Minibinder replacements against a Lokiarchaeota MoaD/ThiS family protein

The binder covered a surface of the target made up of several strands, the loops around them and a short helical stretch, where aromatic side chains lay among polar and charged ones. The target was a MoaD/ThiS family protein from a Candidatus Lokiarchaeota archaeon, and the starting design was a 93-residue minibinder. All structures and binding changes were computed, and none was measured in the lab.

Target sequence: MEKIKISVKFFAYLSDYVDDSILEIELIEGASISNLLDFLCKSYSIQDILFDNHEKLKSWVSILKNGREIHFLEGLKTKLKNGDEIAIFPPVAGG

Starting design: GLSDVFEEEVPEEAILEARSKKGELLSFSLYVKIEAGAESAMARVFLKDENGTVEAEVRVLSVPASKVKSAKEAIELLREQAREAVEEFAAQQ

Modelled complex:
């Protein structure tokens, strides 16, 4: 199966949960933002920061693909391509 | 309780620019997020590099539904606050 490489930056207090300023993540070709988040939540134990008790993304979380907020794309179903840069910001109050 | 001020989800974006004290032109993105029935309208301001990549979050802004009559009014306030935030940020660069 073909793989893609995605770079991920965690911003604000979310960066305290990782040691690197930029992470490189491998996913299967055709992966979406949702697939990336599933991987990240398992790898870095950040589920409760990003998702509410109903497994929905908290409204104060921001996710940008190549500088564009995913609300203006296809949301969590937005497809990823090799070389995409993802920025993730946690809720403001540290939720 | 759901607010009738914010009747539907309203995503809004804008590009802002400001000059630093040294004359450098800085580029920013404003993203507004208003969810139906929300108690507040929210926005984030990001600093962008020359390639459009996010370098930093400059500010998070909010306007309570109780202080506005519509999503349009909330967006106008958020844009004004965002303008002030980018000018303040740029003045420190």
């Amino acid at each position: 199966m073909e793989k893609i490489k995605i770079s991920v930056k965690f911003f604000a207090y979310l960066s305290d949960y990782v040691d690197d300023s930029i992470l490189e993540i491998e996913l299967i070709e055709g992966a979406s933002i949702s697939n990336l988040l599933d991987f990240l939540c398992k790898s870095y134990s950040i589920q409760d920061i990003l998702f509410d008790n109903h497994e929905k993304l908290k409204s104060w979380v921001s996710i940008l693909k190549n500088g564009r907020e995913i609300h203006f794309l296809e949301g969590l179903k937005t497809k990823l391509k090799n070389g995409d840069e993802i920025a993730i910001f946690p809720p403001v109050a540290g939720g | 309780g759901l607010s009738d001020v914010f009747e539907e989800e309203v995503p809004e974006e804008a590009i802002l620019e400001a000059r630093s004290k040294k004359g450098e032109l800085l580029s920013f993105s404003l993203y507004v997020k208003i969810e139906a029935g929300a108690e507040s309208a929210m926005a984030r301001v990001f600093l962008k590099d020359e390639n459009g990549t996010v370098e930093a979050e400059v500010r998070v802004l909010s306007v309570p539904a109780s202080k506005v009559k519509s999503a349009k009014e909330a967006i106008e306030l958020l844009r004004e606050q965002a303008r002030e935030a980018v000018e303040e940020f740029a003045a420190q660069q």

The binder met this surface mainly with four strands. Its first two reached the target's Arg68, Glu69, His71 and Phe72, while its third and fourth lay against the target's Trp60, Phe89 and their neighbours. Every replacement was made in the binder. Each mutant was built on and compared with the working design, meaning the best one so far.

M42Y replaced a methionine on the binder's third strand that rested against the target's Ser59 and Trp60. For this variant, predicted affinity stayed level with the starting design, which remained the working design. The tyrosine kept Trp60 and traded Ser59 for the target's Val92, while the binder's Glu9 lost its hydrogen bond to the target's His71. Gains and losses may have cancelled.

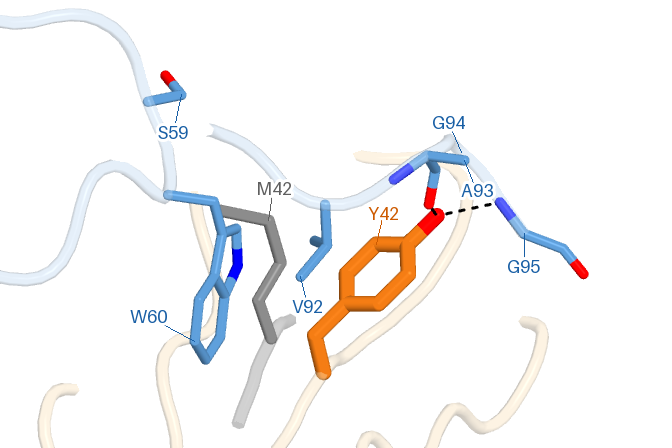
M42Y near the target's Ser59, Trp60 and Val92, with the old side chain in gray, the new one in orange and target residues in blue. Each close-up shows one of several predicted models, with close polar atoms joined by dashes; some don't hold up in repeat predictions, and the text doesn't count them.

E57D shortened a fourth-strand glutamate that lay against the target's Phe89. The mutant was expected to bind just as the working design did, and was not kept. Aspartate still reached Phe89, although the binder's Val54 lost that ring and its Glu9 lost the bond to the target's His71. Either acidic side chain apparently suited the position.

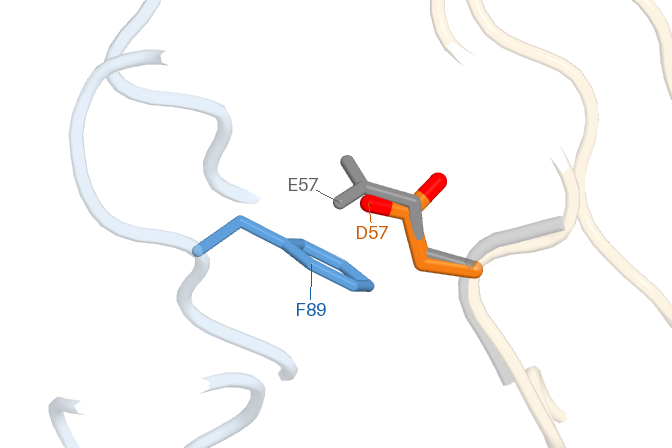
E57D beside the target's Phe89.

E12L changed a first-strand glutamate that only grazed the target's Phe72. Following this replacement, the binder was predicted to bind as strongly as before, and the glutamate stayed. Leucine made equally little contact with the ring, so its hydrophobic surface probably had nothing to bury against.

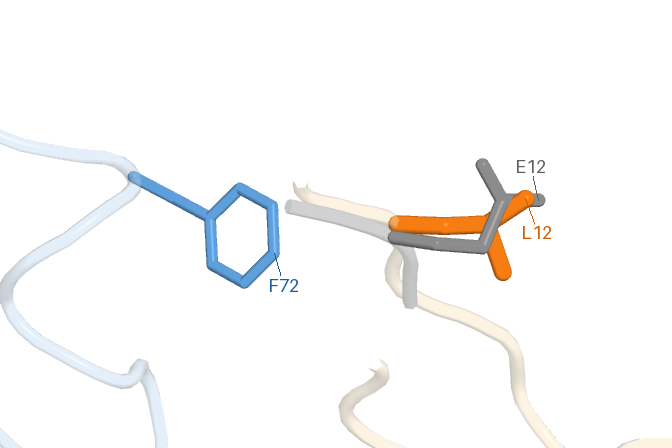
E12L and the target's Phe72.

E35P, M42Y and F46W were made together. The binder's Glu35, in a loop, had brushed the target's Ser59; Met42 had touched Ser59 and Trp60; and Phe46, on the third strand, had covered the target's Leu64 and Phe89. The variant's predicted grip was far tighter than before, and it became the working design.

Pro35 settled against the target's Ser59 and Trp60, and Tyr42 against Trp60 and Val92. Trp46 spanned the target's Ser62, Leu64 and Phe89, while the binder's Arg44 stopped leaning on Ser62. The larger indole may have covered this partly hydrophobic patch better, and proline may have stiffened the loop. M42Y alone had made no difference, but neither of the other replacements was isolated, so the credit belonged to the set.

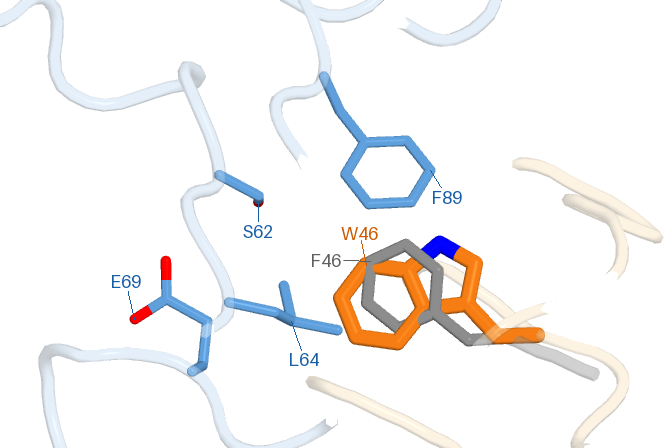
F46W among the target's Ser62, Leu64, Glu69 and Phe89.

V60I enlarged a fourth-strand valine that touched the target's Val92. Computed affinity for this variant was level with the working design, so valine was retained. Isoleucine made the same hydrophobic contact, and its extra carbon found no new partner.

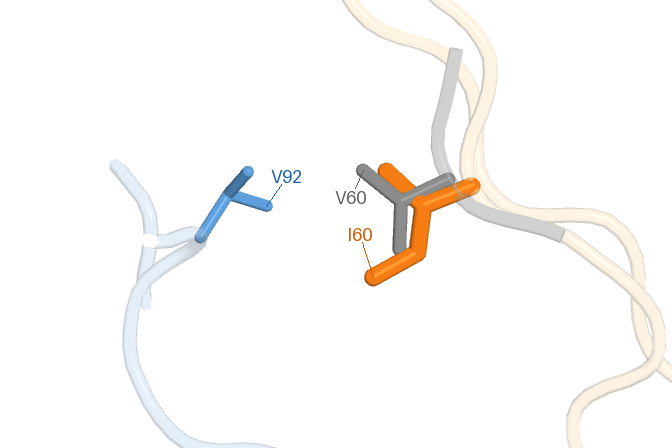
V60I next to the target's Val92.

T53N replaced a loop threonine that was hydrogen-bonded to the target's Glu85. The mutant was predicted to bind more avidly than the working design, and took its place. Asparagine preserved the bond and also nestled against Glu85 and the target's Asn66, although the binder's Lys33 drew back from the target's Ser59. The longer amide probably fitted this polar edge more closely.

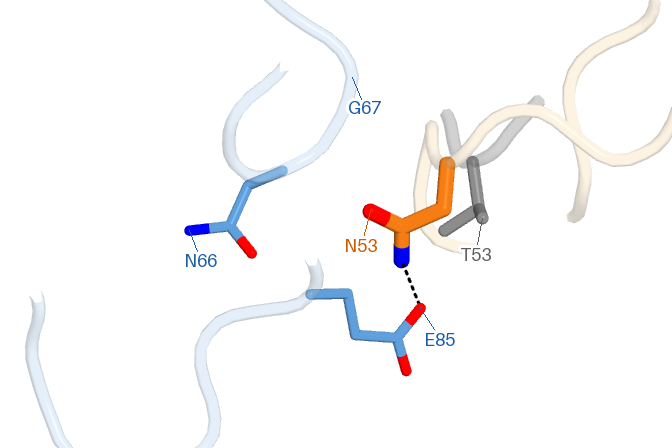
T53N with the target's Asn66, Gly67 and Glu85.

S40N altered a third-strand serine at the fringe of the target's Trp60. After the replacement, modelled binding was as strong as before, and it was not adopted. Asparagine also just skimmed the ring, and the binder's Lys33 returned to the target's Ser59. Position 40 seemed too peripheral for the difference to matter.

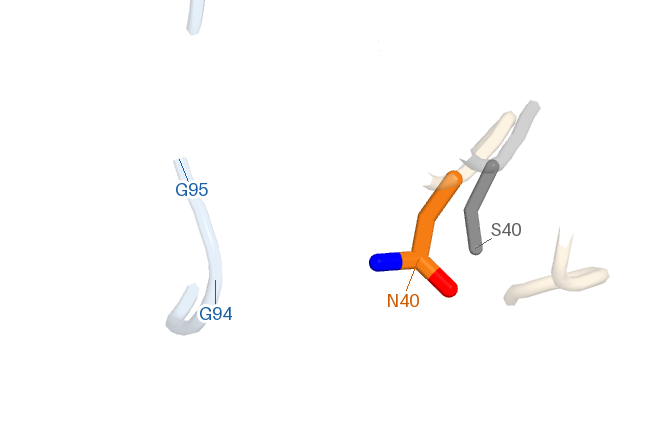
S40N near the target's Gly94 and Gly95.

P35F exchanged the loop proline, then resting on the target's Trp60, for an aromatic residue. This variant's computed hold was looser, and proline stayed. Phenylalanine touched both Ser59 and Trp60, and the binder's Lys48 moved against the target's Gly67. However, the binder's Lys33 lost its hydrogen bond to the target's Ser59 backbone, and Asn53 lost its bond to the target's Glu85. A bulky ring on a less constrained loop may have shifted the binder off these polar contacts.

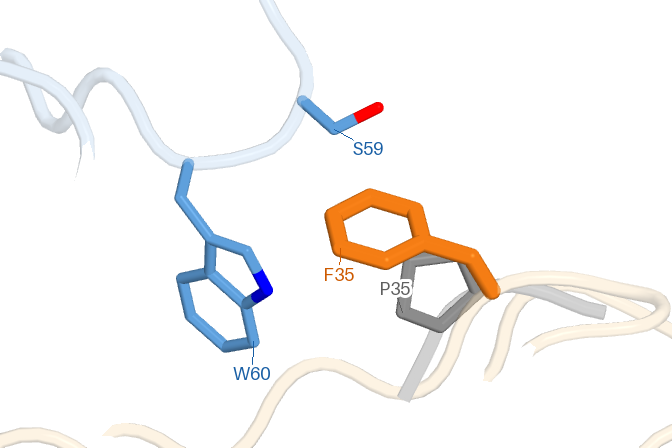
P35F beside the target's Ser59 and Trp60.

K48L replaced a third-strand lysine that donated a hydrogen bond to the backbone of the target's Gly67. For the K48L variant, predicted affinity fell, and the lysine was kept. Leucine made no lasting contact with the target, and a renewed touch between the binder's Lys33 and the target's Ser59 did not compensate. Reaching that backbone probably required a long side chain with a polar tip.

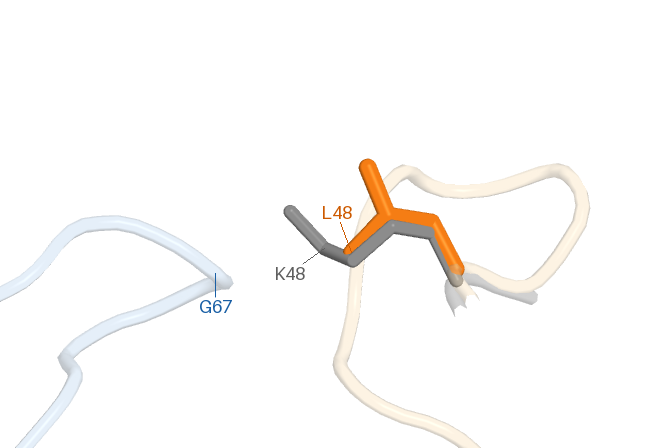
K48L and the target's Gly67.

E57R reversed the charge of the binder glutamate lying on the target's Phe89. The mutant was expected to bind far less avidly than the working design, and was dropped. Arginine stayed on Phe89 and bonded to the target's Gly95 backbone, and the binder's Val54 and Lys48 gained contacts. Against that, the binder's Arg44 lost its bond to the target's Pro90 backbone, Tyr42 left the target's Val92, and Asn53 left the target's Asn66. Since aspartate had been tolerated, the added length or a positive charge near Arg44 may have unsettled the centre of the interface.

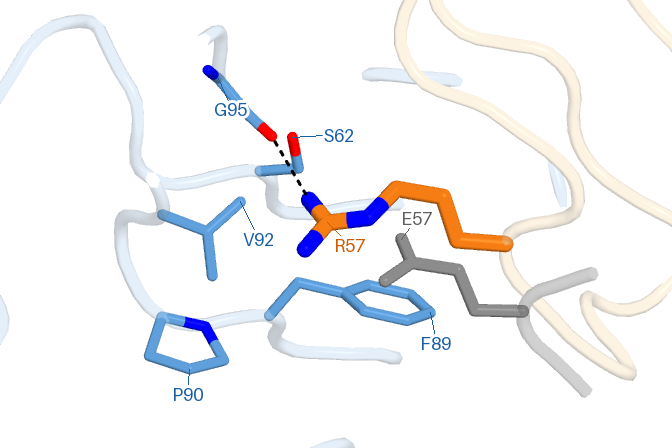
E57R among the target's Phe89, Pro90, Val92 and Gly95.

P11H replaced a first-strand proline that sat against the target's helical His71 and Phe72. Following P11H, the binder was predicted to bind more strongly, and this became the working design. Histidine touched both rings and added a hydrogen bond to His71, which proline could not supply. The binder's Lys33 and Lys48 also closed in on the target's Ser59 and Gly67, respectively. A small ring able to form hydrogen bonds seemed well matched to this spot.

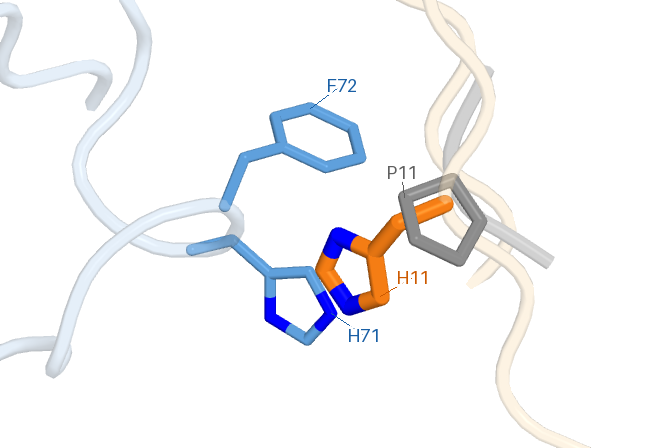
P11H against the target's His71 and Phe72.

Y31F removed the hydroxyl from a second-strand tyrosine lying against the target's Glu69 and Phe72. The variant's modelled grip was looser than before, so tyrosine remained. Phenylalanine touched the same residues, and the contacts did not explain the loss. The hydroxyl may have suited the polar surroundings of Glu69.

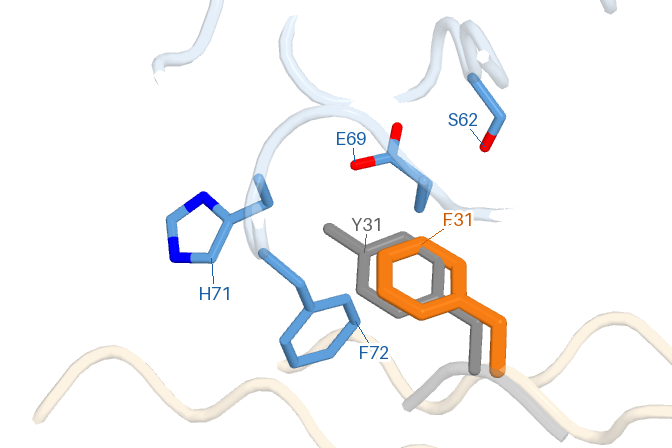
Y31F with the target's Ser62, Glu69, His71 and Phe72.

L2P, Y31L and K48L were combined. The binder's Leu2 lay in a loop with no regular target contact, Tyr31 touched the target's Glu69 and Phe72, and Lys48 bonded to the target's Gly67. Predicted affinity for this variant dropped, and it was discarded. Leu31 kept the tyrosine's partners, but Pro2 and Leu48 did not engage the target. The binder's Arg44 gained the target's Phe89 but lost its bond to Ser62, and Lys33 shifted from the target's Ser59 toward Val61. K48L had been unfavorable alone and could account for the result.

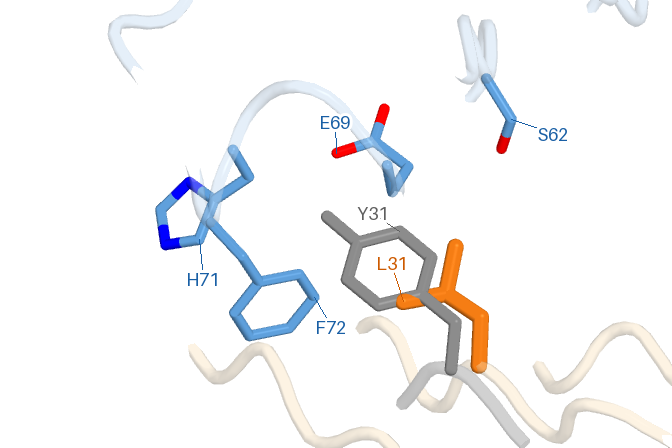
Y31L near the target's Ser62, Glu69, His71 and Phe72.

S40N was tried again, in a working design where the binder's Ser40 had no persistent contact with the target. The mutant was predicted to bind just as well as its parent, which was retained. Asparagine merely brushed the target's Trp60, presumably too lightly to count.

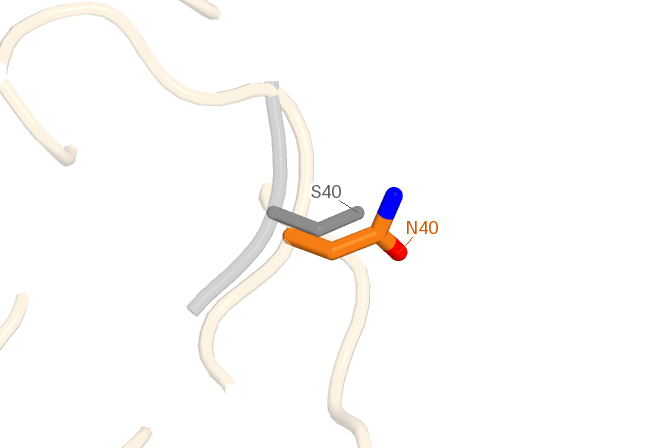
S40N, with no target residue close enough to be drawn.

E13Y, Y31R and E55I came as a set. The binder's first-strand Glu13 formed a salt bridge with the target's Arg68 and touched Phe72, Tyr31 lay on Glu69 and Phe72, and fourth-strand Glu55 grazed the target's Lys9 and Phe11. With these replacements, computed binding was far weaker, and none was kept. Tyr13 held Phe72 but gave up the salt bridge, Arg31 formed a new one with Glu69, and Ile55 only skimmed Phe11. The binder's Arg44 also lost its bond to the target's Ser62. The new charge pair apparently could not offset the losses, though no single cause was isolated.

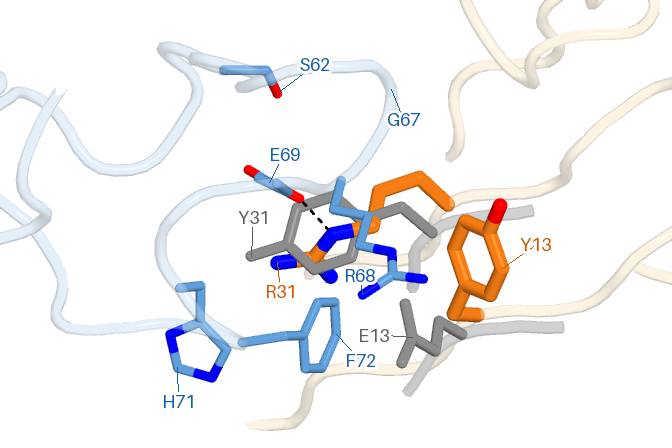
Y31R and E13Y with the target's Arg68, Glu69, His71 and Phe72.

Y31E, R44T and G52D were introduced at once. Besides the binder's Tyr31, on the target's Glu69 and Phe72, they replaced third-strand Arg44, which bonded to the target's Ser62 and the backbones of Trp60 and Pro90, and loop residue Gly52, which brushed the target's Asn66 and Gly67. The predicted grip was far looser, and the mutant was set aside. It could not be placed reliably on the target, so its contacts were unknown. Threonine was probably too short to replace the arginine's bonds, and Glu31 may have repelled Glu69, but the effects could not be separated.

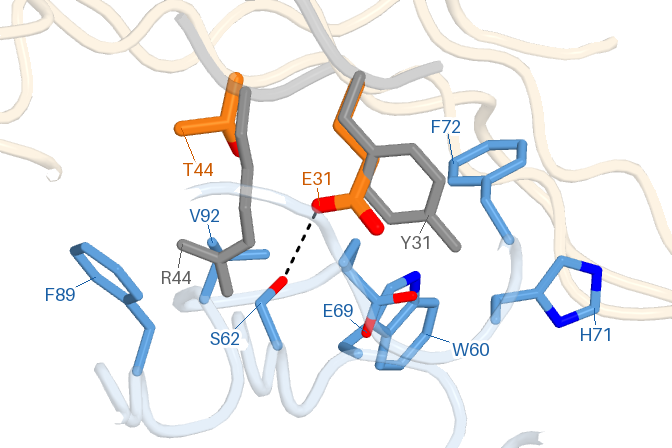
Y31E and R44T near the target's Trp60, Ser62, Glu69, Phe72 and Phe89.

E13K, Y31F and V60A changed the binder residues facing the target's Arg68, Glu69 and Val92, respectively. For this variant, expected affinity fell steeply, and the working design stood. Lys13 put a positive charge beside Arg68 where the salt bridge had been, while Phe31 and Ala60 kept their predecessors' partners. Y31F alone had cost less, so charge repulsion or the smaller side chain at position 60 probably added to the loss.

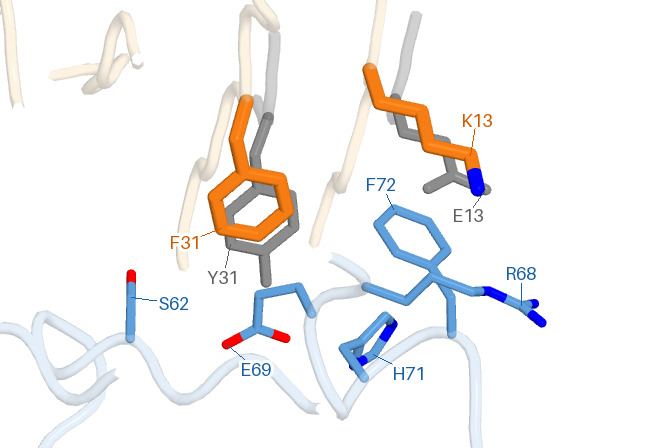
Y31F and E13K beside the target's Arg68, Glu69 and Phe72.

H11Y, E55M and E57F were made in one mutant. The binder's His11 had bonded to the target's His71, Glu55 had grazed the target's Lys9 and Phe11, and Glu57 had rested on the target's Phe89. The mutant was predicted to bind less avidly, and was not carried forward. Tyr11 stayed against His71 and Phe72 without the hydrogen bond, Met55 fell out of contact, and Phe57 lay on Phe89. The binder's Trp46 lost the target's Ser62 and Phe89, and Lys48 lost its bond to the target's Gly67. The missing bonds or crowding around Phe89 could have been responsible.

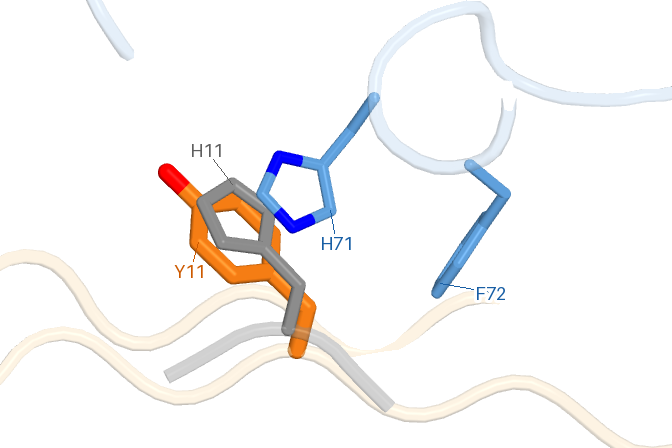
H11Y against the target's His71 and Phe72.

E55R reversed the charge of the binder glutamate at the edge of the target's Lys9 and Phe11. Following E55R, predicted binding was as strong as before, and glutamate was retained. Arginine touched the same residues just as lightly, while the binder's Lys48 eased away from the target's Gly67. Charge seemed to matter little this far out.

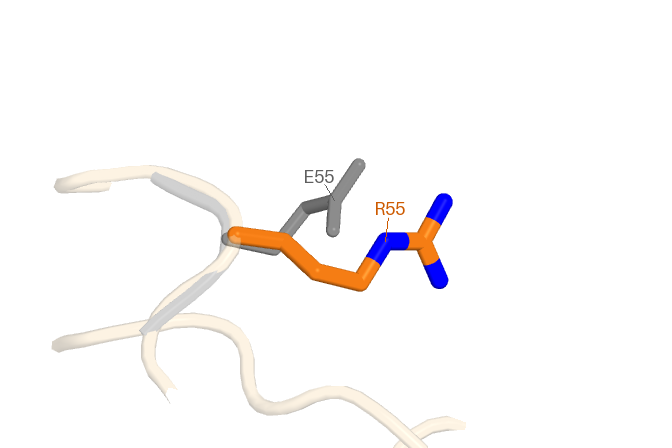
E55R, with no target residue near enough to appear.

The best design overall carried P11H, E35P, M42Y, F46W and T53N. It was predicted to bind far better than the starting design, with a confidently modelled interface.

Final design: GLSDVFEEEVHEEAILEARSKKGELLSFSLYVKIPAGAESAYARVWLKDENGNVEAEVRVLSVPASKVKSAKEAIELLREQAREAVEEFAAQQ

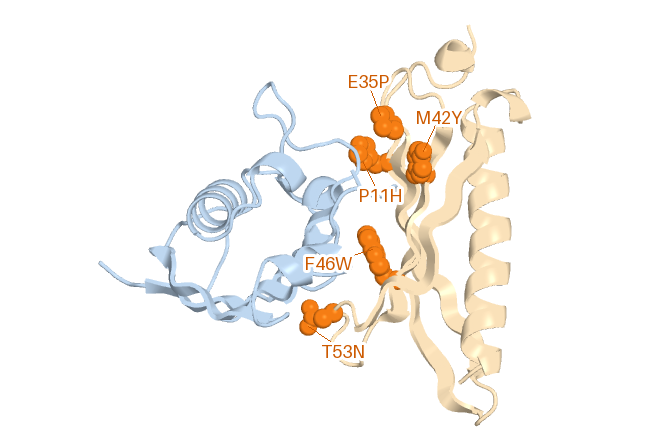
The final complex, with the target in pale blue, the binder in pale orange and side chains that differ from the start as orange spheres.

Across the centre of this target, the predictions favored aromatic and hydrophobic cover: binder Trp46 over the target's Ser62, Leu64 and Phe89, Tyr42 on Trp60 and Val92, and valine or isoleucine at binder position 60, also on Val92. Tyr42 and Trp46 helped as a set with Pro35, where phenylalanine was unfavorable. At the target's helical end, they favored binder His11 bonding to His71, and tyrosine over phenylalanine at position 31. The preferred polar contacts were binder Lys48 to the target's Gly67 backbone and Asn53 beside the target's Asn66 and Glu85. Binder Glu13, paired with the target's Arg68, and Arg44, bonding to the target's Ser62 and nearby backbone, also looked worth keeping, although they were replaced only in combinations.

The predictions argued against arginine in place of an acid at binder position 57, leucine at 48 and, less certainly, a positive charge facing the target's Arg68. Single replacements at the peripheral binder positions 12, 40 and 55 made no difference. Overall, the predictions favored closer coverage of the target's exposed rings with the surrounding hydrogen bonds left intact.